Biochemist: The target is ribose-5-phosphate isomerase A from Haloarcula marismortui: MKQGGSDAAKQAAGESAAEAVEDATVVGLGTGSTAAYAIRAIGQAVDAGLDVVGVPTSFQSRQLARDCGIPLADLDDVSVDLAIDGADEVASGNLIKGGGAAHAREKIVDASADRFLVVADPTKEAAVLSYPVPVEVLPMARSTVVTAVEELGGDPTLRRAERKDGPVVTDNGNLVLDCDFNSIHDPAALASDLAALPGVVEHGLFVGMADEIHVGTADGVTVRTLSK

The starting design is a 76-residue minibinder: NNELTPAEEAYVQFIHFLRDYYRENGLPMEDLEELIAILNEYGGFDEMTEEEAREILASFGLDIDDFAEYVPYNKN

Predicted structure:
């Protein structure tokens, strides 16, 4: 399977969003491969003298930001001007996130930002959301949330390590259920239903939160403004 | 399968204990997050030898013998 074309599109998207970072910006640093291109581009700008402070969304993004020389801060100390983050799927300005199990912290950072820029390649765009929705759950709520998701019409699967059988544990110490709802025609209603379940920490539906989407292609980057 | 084995349950309880321990002792939570990332590659302790677990935990200043109730290995 071809990987190289997807990397070029991700790089274009990430670099396009990184151009929005100005001097004295507090920038939210997303998680995943497309956001990583934005972080590296910001790191190059920091090497050239740009004055920014980053707020990471995961251990992965924190480590990459440190490797790139980006000074870091916590939300207790700063307000985020601009967040740059990827998505597993995008439809009509709504996102599914959480393939990296970072969606709880990503949502906190992305929602707090004055502007939230989504970076994607075309493989992430869909007419309607259908990607399995990651749902982070407290360990004691695992089985009750499984039952509740089934009652909502979903097919939940406990996320396990790719090379081993044991469960994935989030940076927060929690489990992840990957919940297949097939086509999601009303993401706002589903997000509300998931958020109401006792023991759900955070779900992967990012409804009406992004201000812009940067889609990288072979021919350049398409930037679209989103209404909230 | 949406069920956890007893060893997997102990692993989750171990992570919960360490989060409380780090918080209560003012230890850097970033170090615990790094440990979790490493352990996620193994899916917990089930496919990790006692020697591997000891070395990983020791690199974070943790003595595996203090956590015998959470790991599937023989005592100390």
């Amino acid at each position: 399977m071809k990987q190289g074309g997807s990397d070029a599109a991700k790089q274009a998207a990430g670099e396009s969003a990184a151009e929005a970072v100005e001097d004295a910006t507090v920038v939210g640093l997303g998680t995943g491969s497309t956001a990583a291109y934005a972080i590296r581009a910001i790191g190059q700008a920091v090497d050239a003298g740009l004055d920014v402070v980053g707020v990471p969304t995961s251990f992965q993004s924190r480590q990459l930001a440190r490797d790139c020389g980006i000074p870091l801060a916590d939300l207790d100390d700063v307000s985020v001007d601009l967040a740059i983050d990827g998505a597993d799927e995008v439809a009509s300005g709504n996102l599914i996130k959480g393939g990296g199990a970072a969606h709880a912290r990503e949502k906190i950072v992305d929602a707090s930002a004055d502007r939230f820029l989504v970076v994607a390649d075309p493989t992430k765009e869909a007419a309607v959301l259908s990607y399995p929705v990651p749902v982070e759950v407290l360990p004691m709520a695992r089985s009750t949330v499984v039952t509740a998701v089934e009652e909502l019409g979903g097919d939940p699967t406990l996320r396990r390590a790719e090379r081993k059988d044991g469960p994935v544990v989030t940076d927060n110490g929690n489990l992840v259920l990957d919940c297949d709802f097939n086509s999601i025609h009303d993401p706002a209603a589903l997000a509300s239903d998931l958020a109401a379940l006792p023991g759900v920490v955070e779900h992967g539906l990012f409804v009406g939160m992004a201000d812009e989407i940067h889609v990288g292609t072979a021919d350049g980057v398409t930037v679209r403004t989103l209404s909230k | 399968n949406n069920e956890l084995t007893p060893a997997e349950e102990a692993y989750v309880q171990f992570i919960h204990f360490l989060r409380d321990y780090y918080r209560e002792n003012g230890l850097p939570m970033e170090d615990l997050e790094e440990l979790i990332a490493i352990l996620n590659e193994y899916g917990g302790f089930d496919e990790m030898t006692e020697e591997e677990a000891r070395e990983i935990l020791a690199s974070f200043g943790l003595d595996i013998d203090d956590f015998a109730e959470y790991v599937p290995y023989n005592k100390n």

Where does it sit?

Structural biologist: Its N-terminus and first two helices lie along the target's Pro156 to Asn172 stretch, which is mostly loop. Target helices add Phe59, Arg62, Arg105, Pro139 and Arg142. All structures and binding outcomes here are computed predictions, not measurements.

Biochemist: Call the best design so far the template. In round one, is p.Arg19Lys + p.Ile36Val + p.Tyr42Gln predicted to be the better binder?

Structural biologist: No, predicted worse. Lys19 keeps arginine's hydrogen bond to the backbone of target Asn172 but loses the one to Asp171. Val36 still meets target Val169, and position 42 remains peripheral. With three swaps together, none can be singled out.

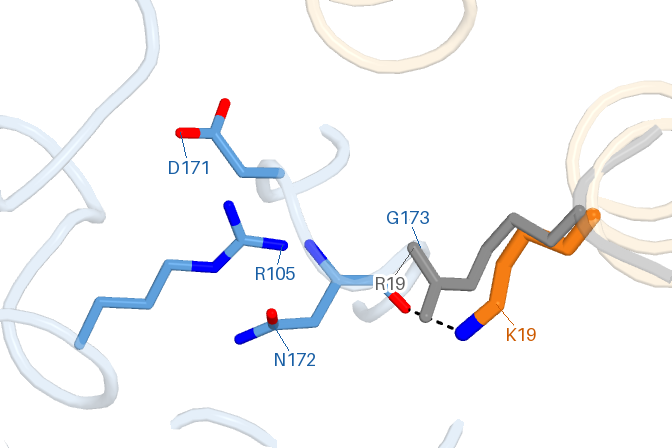
The p.Arg19Lys swap, with the old side chain gray, the new one orange, and target Arg105, Asp171, Asn172 and Gly173 blue. In every panel, a dashed line is a polar contact in that particular model; the text follows the consensus of the predictions, so the two can differ.

Biochemist: Tell me whether p.Gly43Arg affects binding.

Structural biologist: It seems to: predicted binding weakens sharply. Gly43 skims target Ala161, Lys164, Gly166 and Pro167, and with arginine the binder cannot be placed reliably. There may be no room for a large side chain.

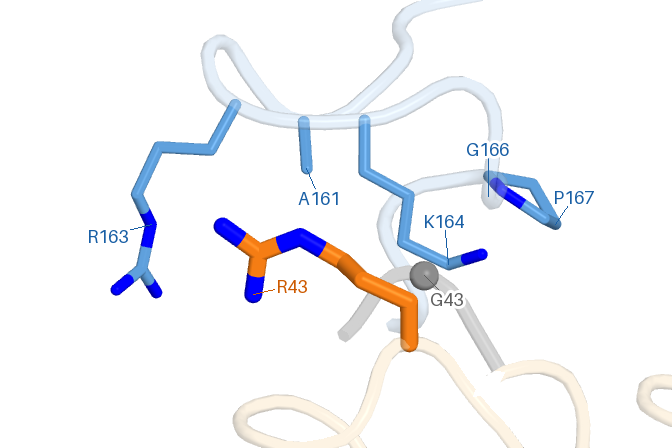
The p.Gly43Arg swap, with target Ala161, Lys164, Gly166 and Pro167.

Biochemist: Imagine the template with only p.Glu8Asp changed. How would its affinity compare?

Structural biologist: Slightly higher in the prediction, so this becomes the template. Asp8 keeps both the salt bridge to target Arg160 and the packing against Pro167. Perhaps the shorter acid gives up less flexibility to make the same contacts.

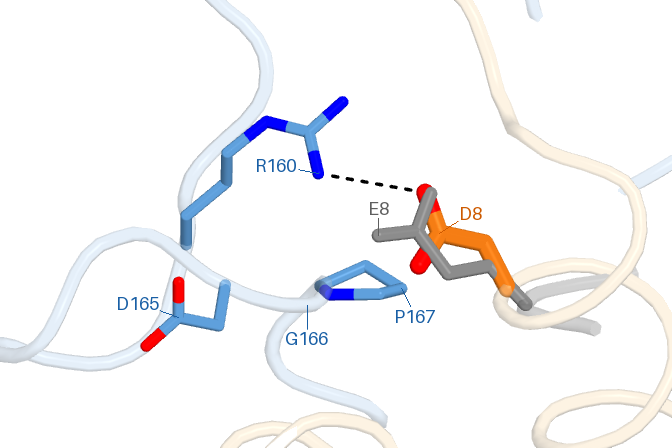
The p.Glu8Asp swap, with target Arg160 and Pro167.

Biochemist: Does binding get worse or better with p.Asn1Ser + p.Arg19Met + p.Asp46Ala?

Structural biologist: Better, the predictions say, and all three carry forward. Met19 gives up a hydrogen bond to target Asp171 but rests against Asn172 and Gly173, without placing a positive charge near target Arg105. Residue 1 still bonds to target Arg160 through its backbone, and residue 46 has no consistent contact either way. Relief of repulsion is plausible, though this round doesn't isolate it.

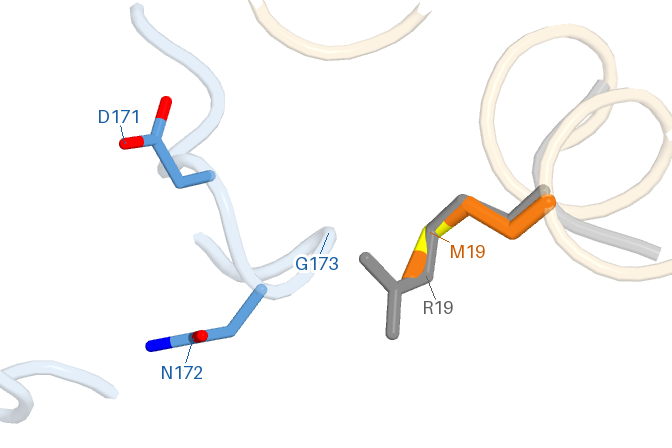
The p.Arg19Met swap, with target Asp171, Asn172 and Gly173.

Biochemist: Is p.Phe17Ala + p.Tyr42Glu predicted to bind better?

Structural biologist: Yes, predicted slightly better, and both join the template. Tyr42 only grazes the target, whereas Glu42 makes a salt bridge to target Lys164 and bonds to it through its own backbone. Position 17 stays out of steady contact, and binder Glu3 loses its salt bridge to target Arg142. Either swap could supply the gain.

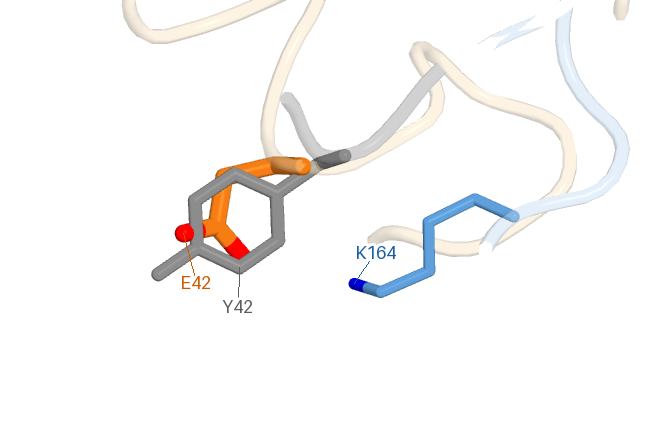
The p.Tyr42Glu swap, with target Lys164.

Biochemist: Does p.Glu33Gln affect binding?

Structural biologist: It seems to: modelled binding probably weakens, so Glu33 stays. Glutamine still lies against target Phe59 and Asp171 but loses the salt bridges to Arg62 and Arg105. Since the two side chains are so alike in shape, I infer that those bridges outweigh the cost of having an acid near Asp171.

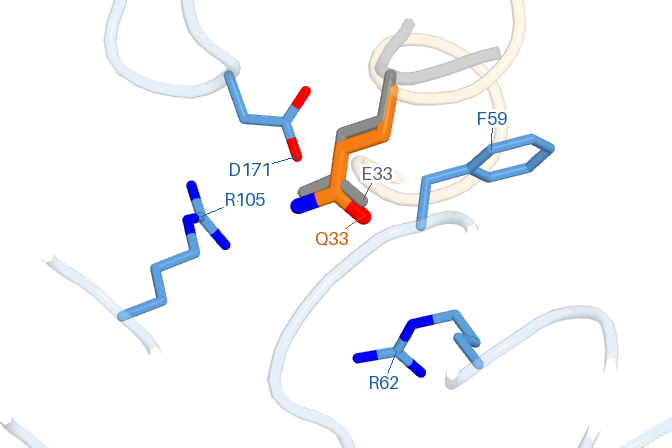
The p.Glu33Gln swap, with target Phe59, Arg62, Arg105 and Asp171.

Biochemist: Picture the template with p.Val12Ala + p.Leu27Arg + p.Glu42Tyr. How would affinity compare?

Structural biologist: Predicted affinity is far lower. Ala12 still meets target Pro139, though alanine offers less nonpolar surface. Tyr42 loses glutamate's bonds to target Lys164, and position 27 has no regular target contact before or after. Thinner packing could matter, as could a charge disturbing the binder's own fold, but this round cannot separate them.

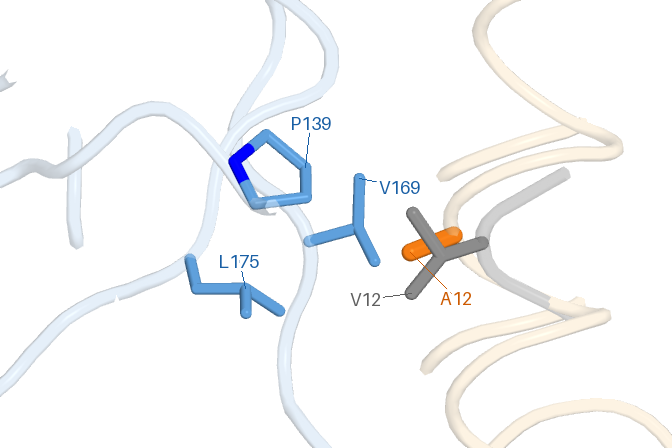
The p.Val12Ala swap, with target Pro139, Val169 and Leu175.

Biochemist: Is binding worse or better with p.Asn2Val?

Structural biologist: Worse, by the prediction. Asn2 hydrogen-bonds to the target backbone at Pro156 and Leu158. Valine packs against target Val146, Pro156 and Thr157, but its side chain cannot make those bonds. That exposed strand backbone appears to prefer a polar partner.

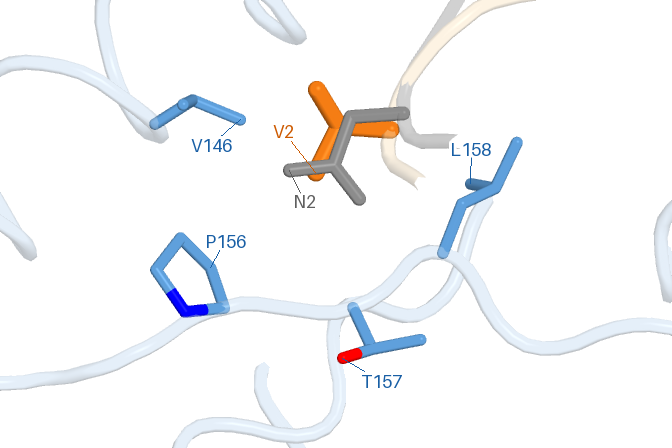
The p.Asn2Val swap, with target Val146, Pro156, Thr157 and Leu158.

Biochemist: Is p.His16Ile predicted to be the better binder?

Structural biologist: No, predicted comparable, and the template keeps histidine. His16 sits against target Pro139 and Gly173 and hydrogen-bonds to the latter's backbone, while isoleucine merely brushes Gly173. The contacts don't explain why that loss costs so little.

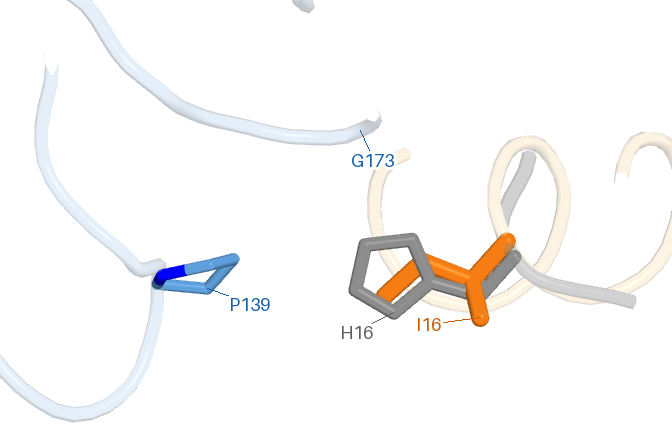
The p.His16Ile swap, with target Pro139 and Gly173.

Biochemist: Tell me whether p.Glu47Asn changes binding.

Structural biologist: It seems to: computed binding weakens. Glu47 lies along target Lys164 and hydrogen-bonds to the backbone of Asp165, despite that residue's like charge. Asn47 hardly reaches Lys164 and loses the bond. Length, charge or both may matter.

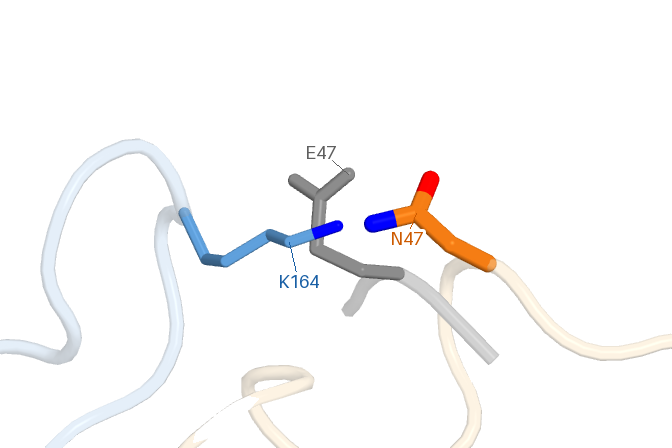
The p.Glu47Asn swap, with target Lys164 and the old binder laid onto the new pose.

Biochemist: Suppose the only difference is p.Ile64Leu. How would affinity compare?

Structural biologist: It is predicted higher, making this the template. Neither side chain, in the binder's fourth helix, has a lasting target contact. Binder Glu3 regains its salt bridge to target Arg142, but that also happens in losing rounds, so the contacts leave the gain unexplained. A change in the binder's internal packing is one possibility.

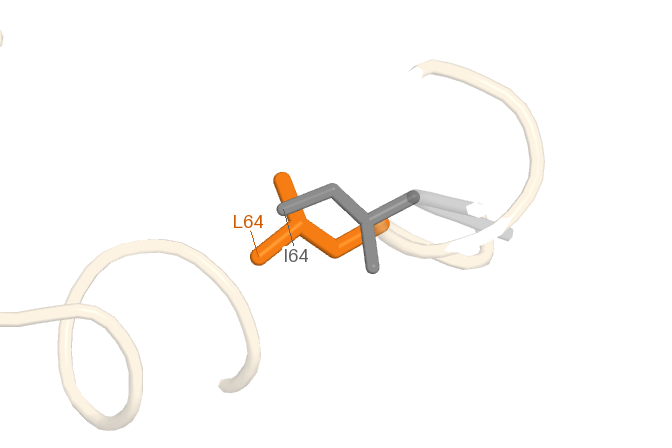
The p.Ile64Leu swap, with no target residue close enough to draw.

Biochemist: Does p.Ile36Leu make binding worse or better?

Structural biologist: Far worse, as modelled. Ile36 now rests only lightly on target Val169, Thr170 and Asp171, and leucine packs more closely against them. Meanwhile binder Glu33 loses its packing with target Phe59 and Asp171, and binder Leu4 with target Pro167. Leucine's different branching may push other parts of the interface apart, so closer local contact need not help.

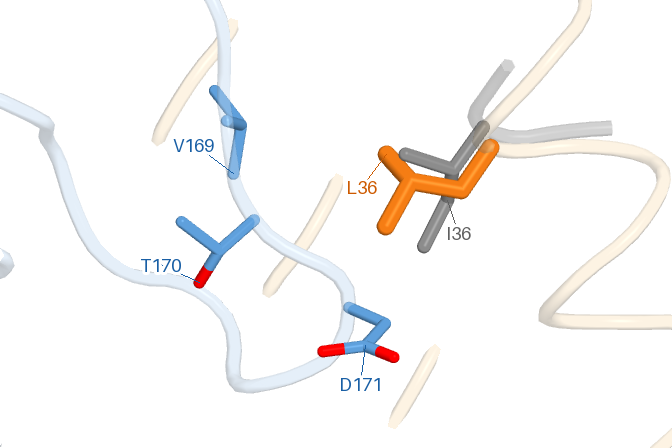
The p.Ile36Leu swap, with target Val169, Thr170 and Asp171.

Biochemist: Is p.Ile15Asn + p.Gly43His predicted to bind better?

Structural biologist: No, predicted far worse, with no trustworthy bound arrangement. In the template, Ile15 covers target Val169 and Gly43 skirts target Ala161, Lys164 and Gly166. Crowding at 43 would fit the arginine result, but making position 15 polar could hurt too.

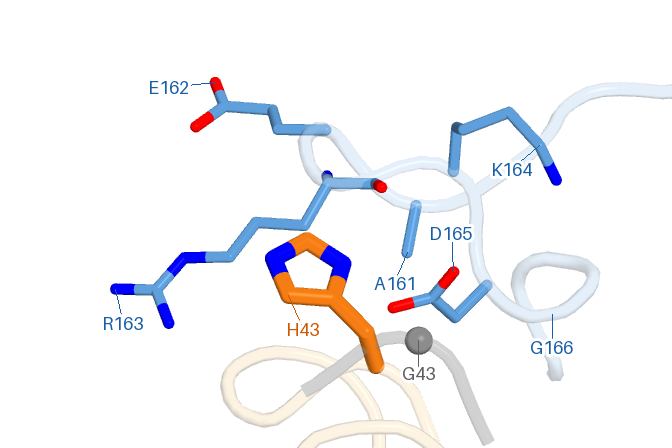
The p.Gly43His swap, with target Ala161 through Gly166.

Biochemist: Does p.Met19Lys + p.Glu33Tyr + p.Glu47Asn affect binding?

Structural biologist: It seems to: predicted binding weakens. Lys19 bonds to the backbone of target Asp171 but brings back a positive charge. Tyr33 trades the salt bridges to target Arg62 and Arg105 for a hydrogen bond to Arg105. Asn47 again loses the bond to target Asp165, and since that swap is unfavorable alone, the share of the other two is unclear.

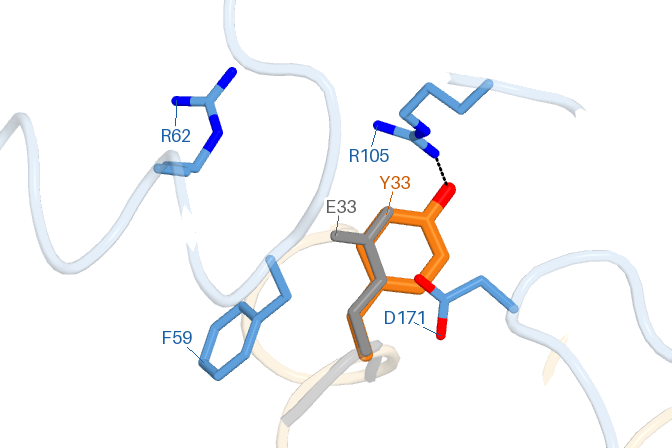
The p.Glu33Tyr swap, with target Phe59, Arg62, Arg105 and Asp171.

Biochemist: Imagine the template with just p.Glu42Met. How would affinity compare?

Structural biologist: Predicted affinity is roughly unchanged, so Glu42 stays. In this template, Glu42 bonds to target Lys164 only through its own backbone, and methionine makes a glancing contact. That suggests the charge at 42 is dispensable.

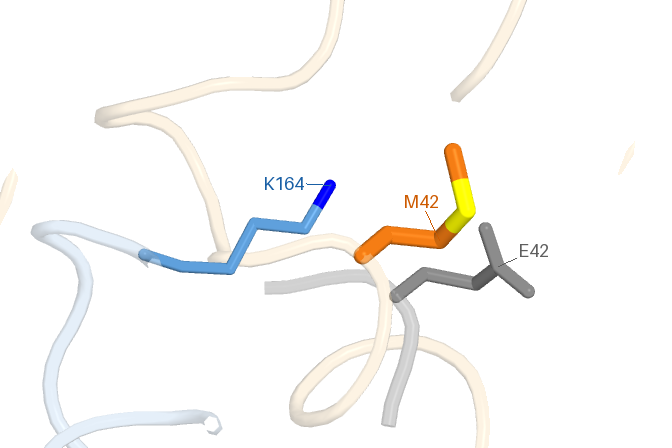
The p.Glu42Met swap, with target Lys164.

Biochemist: Which design comes out best overall?

Structural biologist: The one carrying p.Asn1Ser + p.Glu8Asp + p.Phe17Ala + p.Arg19Met + p.Tyr42Glu + p.Asp46Ala + p.Ile64Leu: SNELTPADEAYVQFIHALMDYYRENGLPMEDLEELIAILNEEGGFAEMTEEEAREILASFGLDLDDFAEYVPYNKN

It is predicted to bind far better than the start, with a confidently modelled interface.

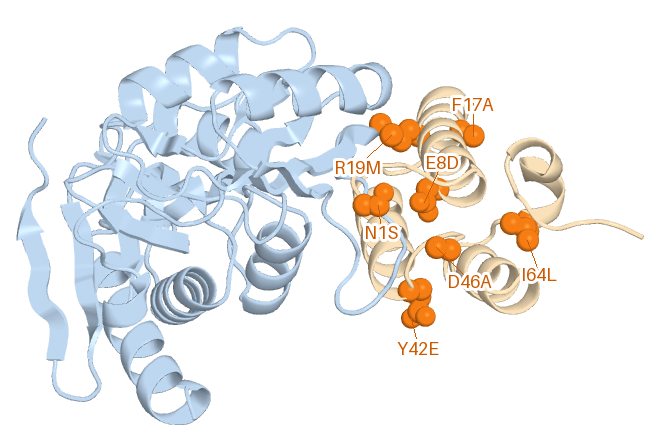
The whole final complex, with the target pale blue, the binder pale orange, and side chains that differ from the start as orange spheres.

Biochemist: So what does this target want from a binder?

Structural biologist: The predictions favor acids facing its basic residues: binder Asp8 at target Arg160, Glu47 along Lys164, and probably Glu33 between Arg62 and Arg105. They also favor a hydrogen-bonding side chain, Asn2, against the target's strand backbone.

Nonpolar contact comes from binder Leu4 on target Pro167, Val12 on Pro139, and Tyr11 and Ile15 on Val169, though none is tested alone. Neutral methionine looks preferable to a positive residue at binder position 19, on the evidence of combined swaps. Leucine is favored at 64, away from the interface, while 16 and 42 tolerate some change.

The predictions argue most strongly against bulky replacements for binder Gly43 and against leucine in place of Ile36. At both positions, light contact with the target's loop appears to suit it best.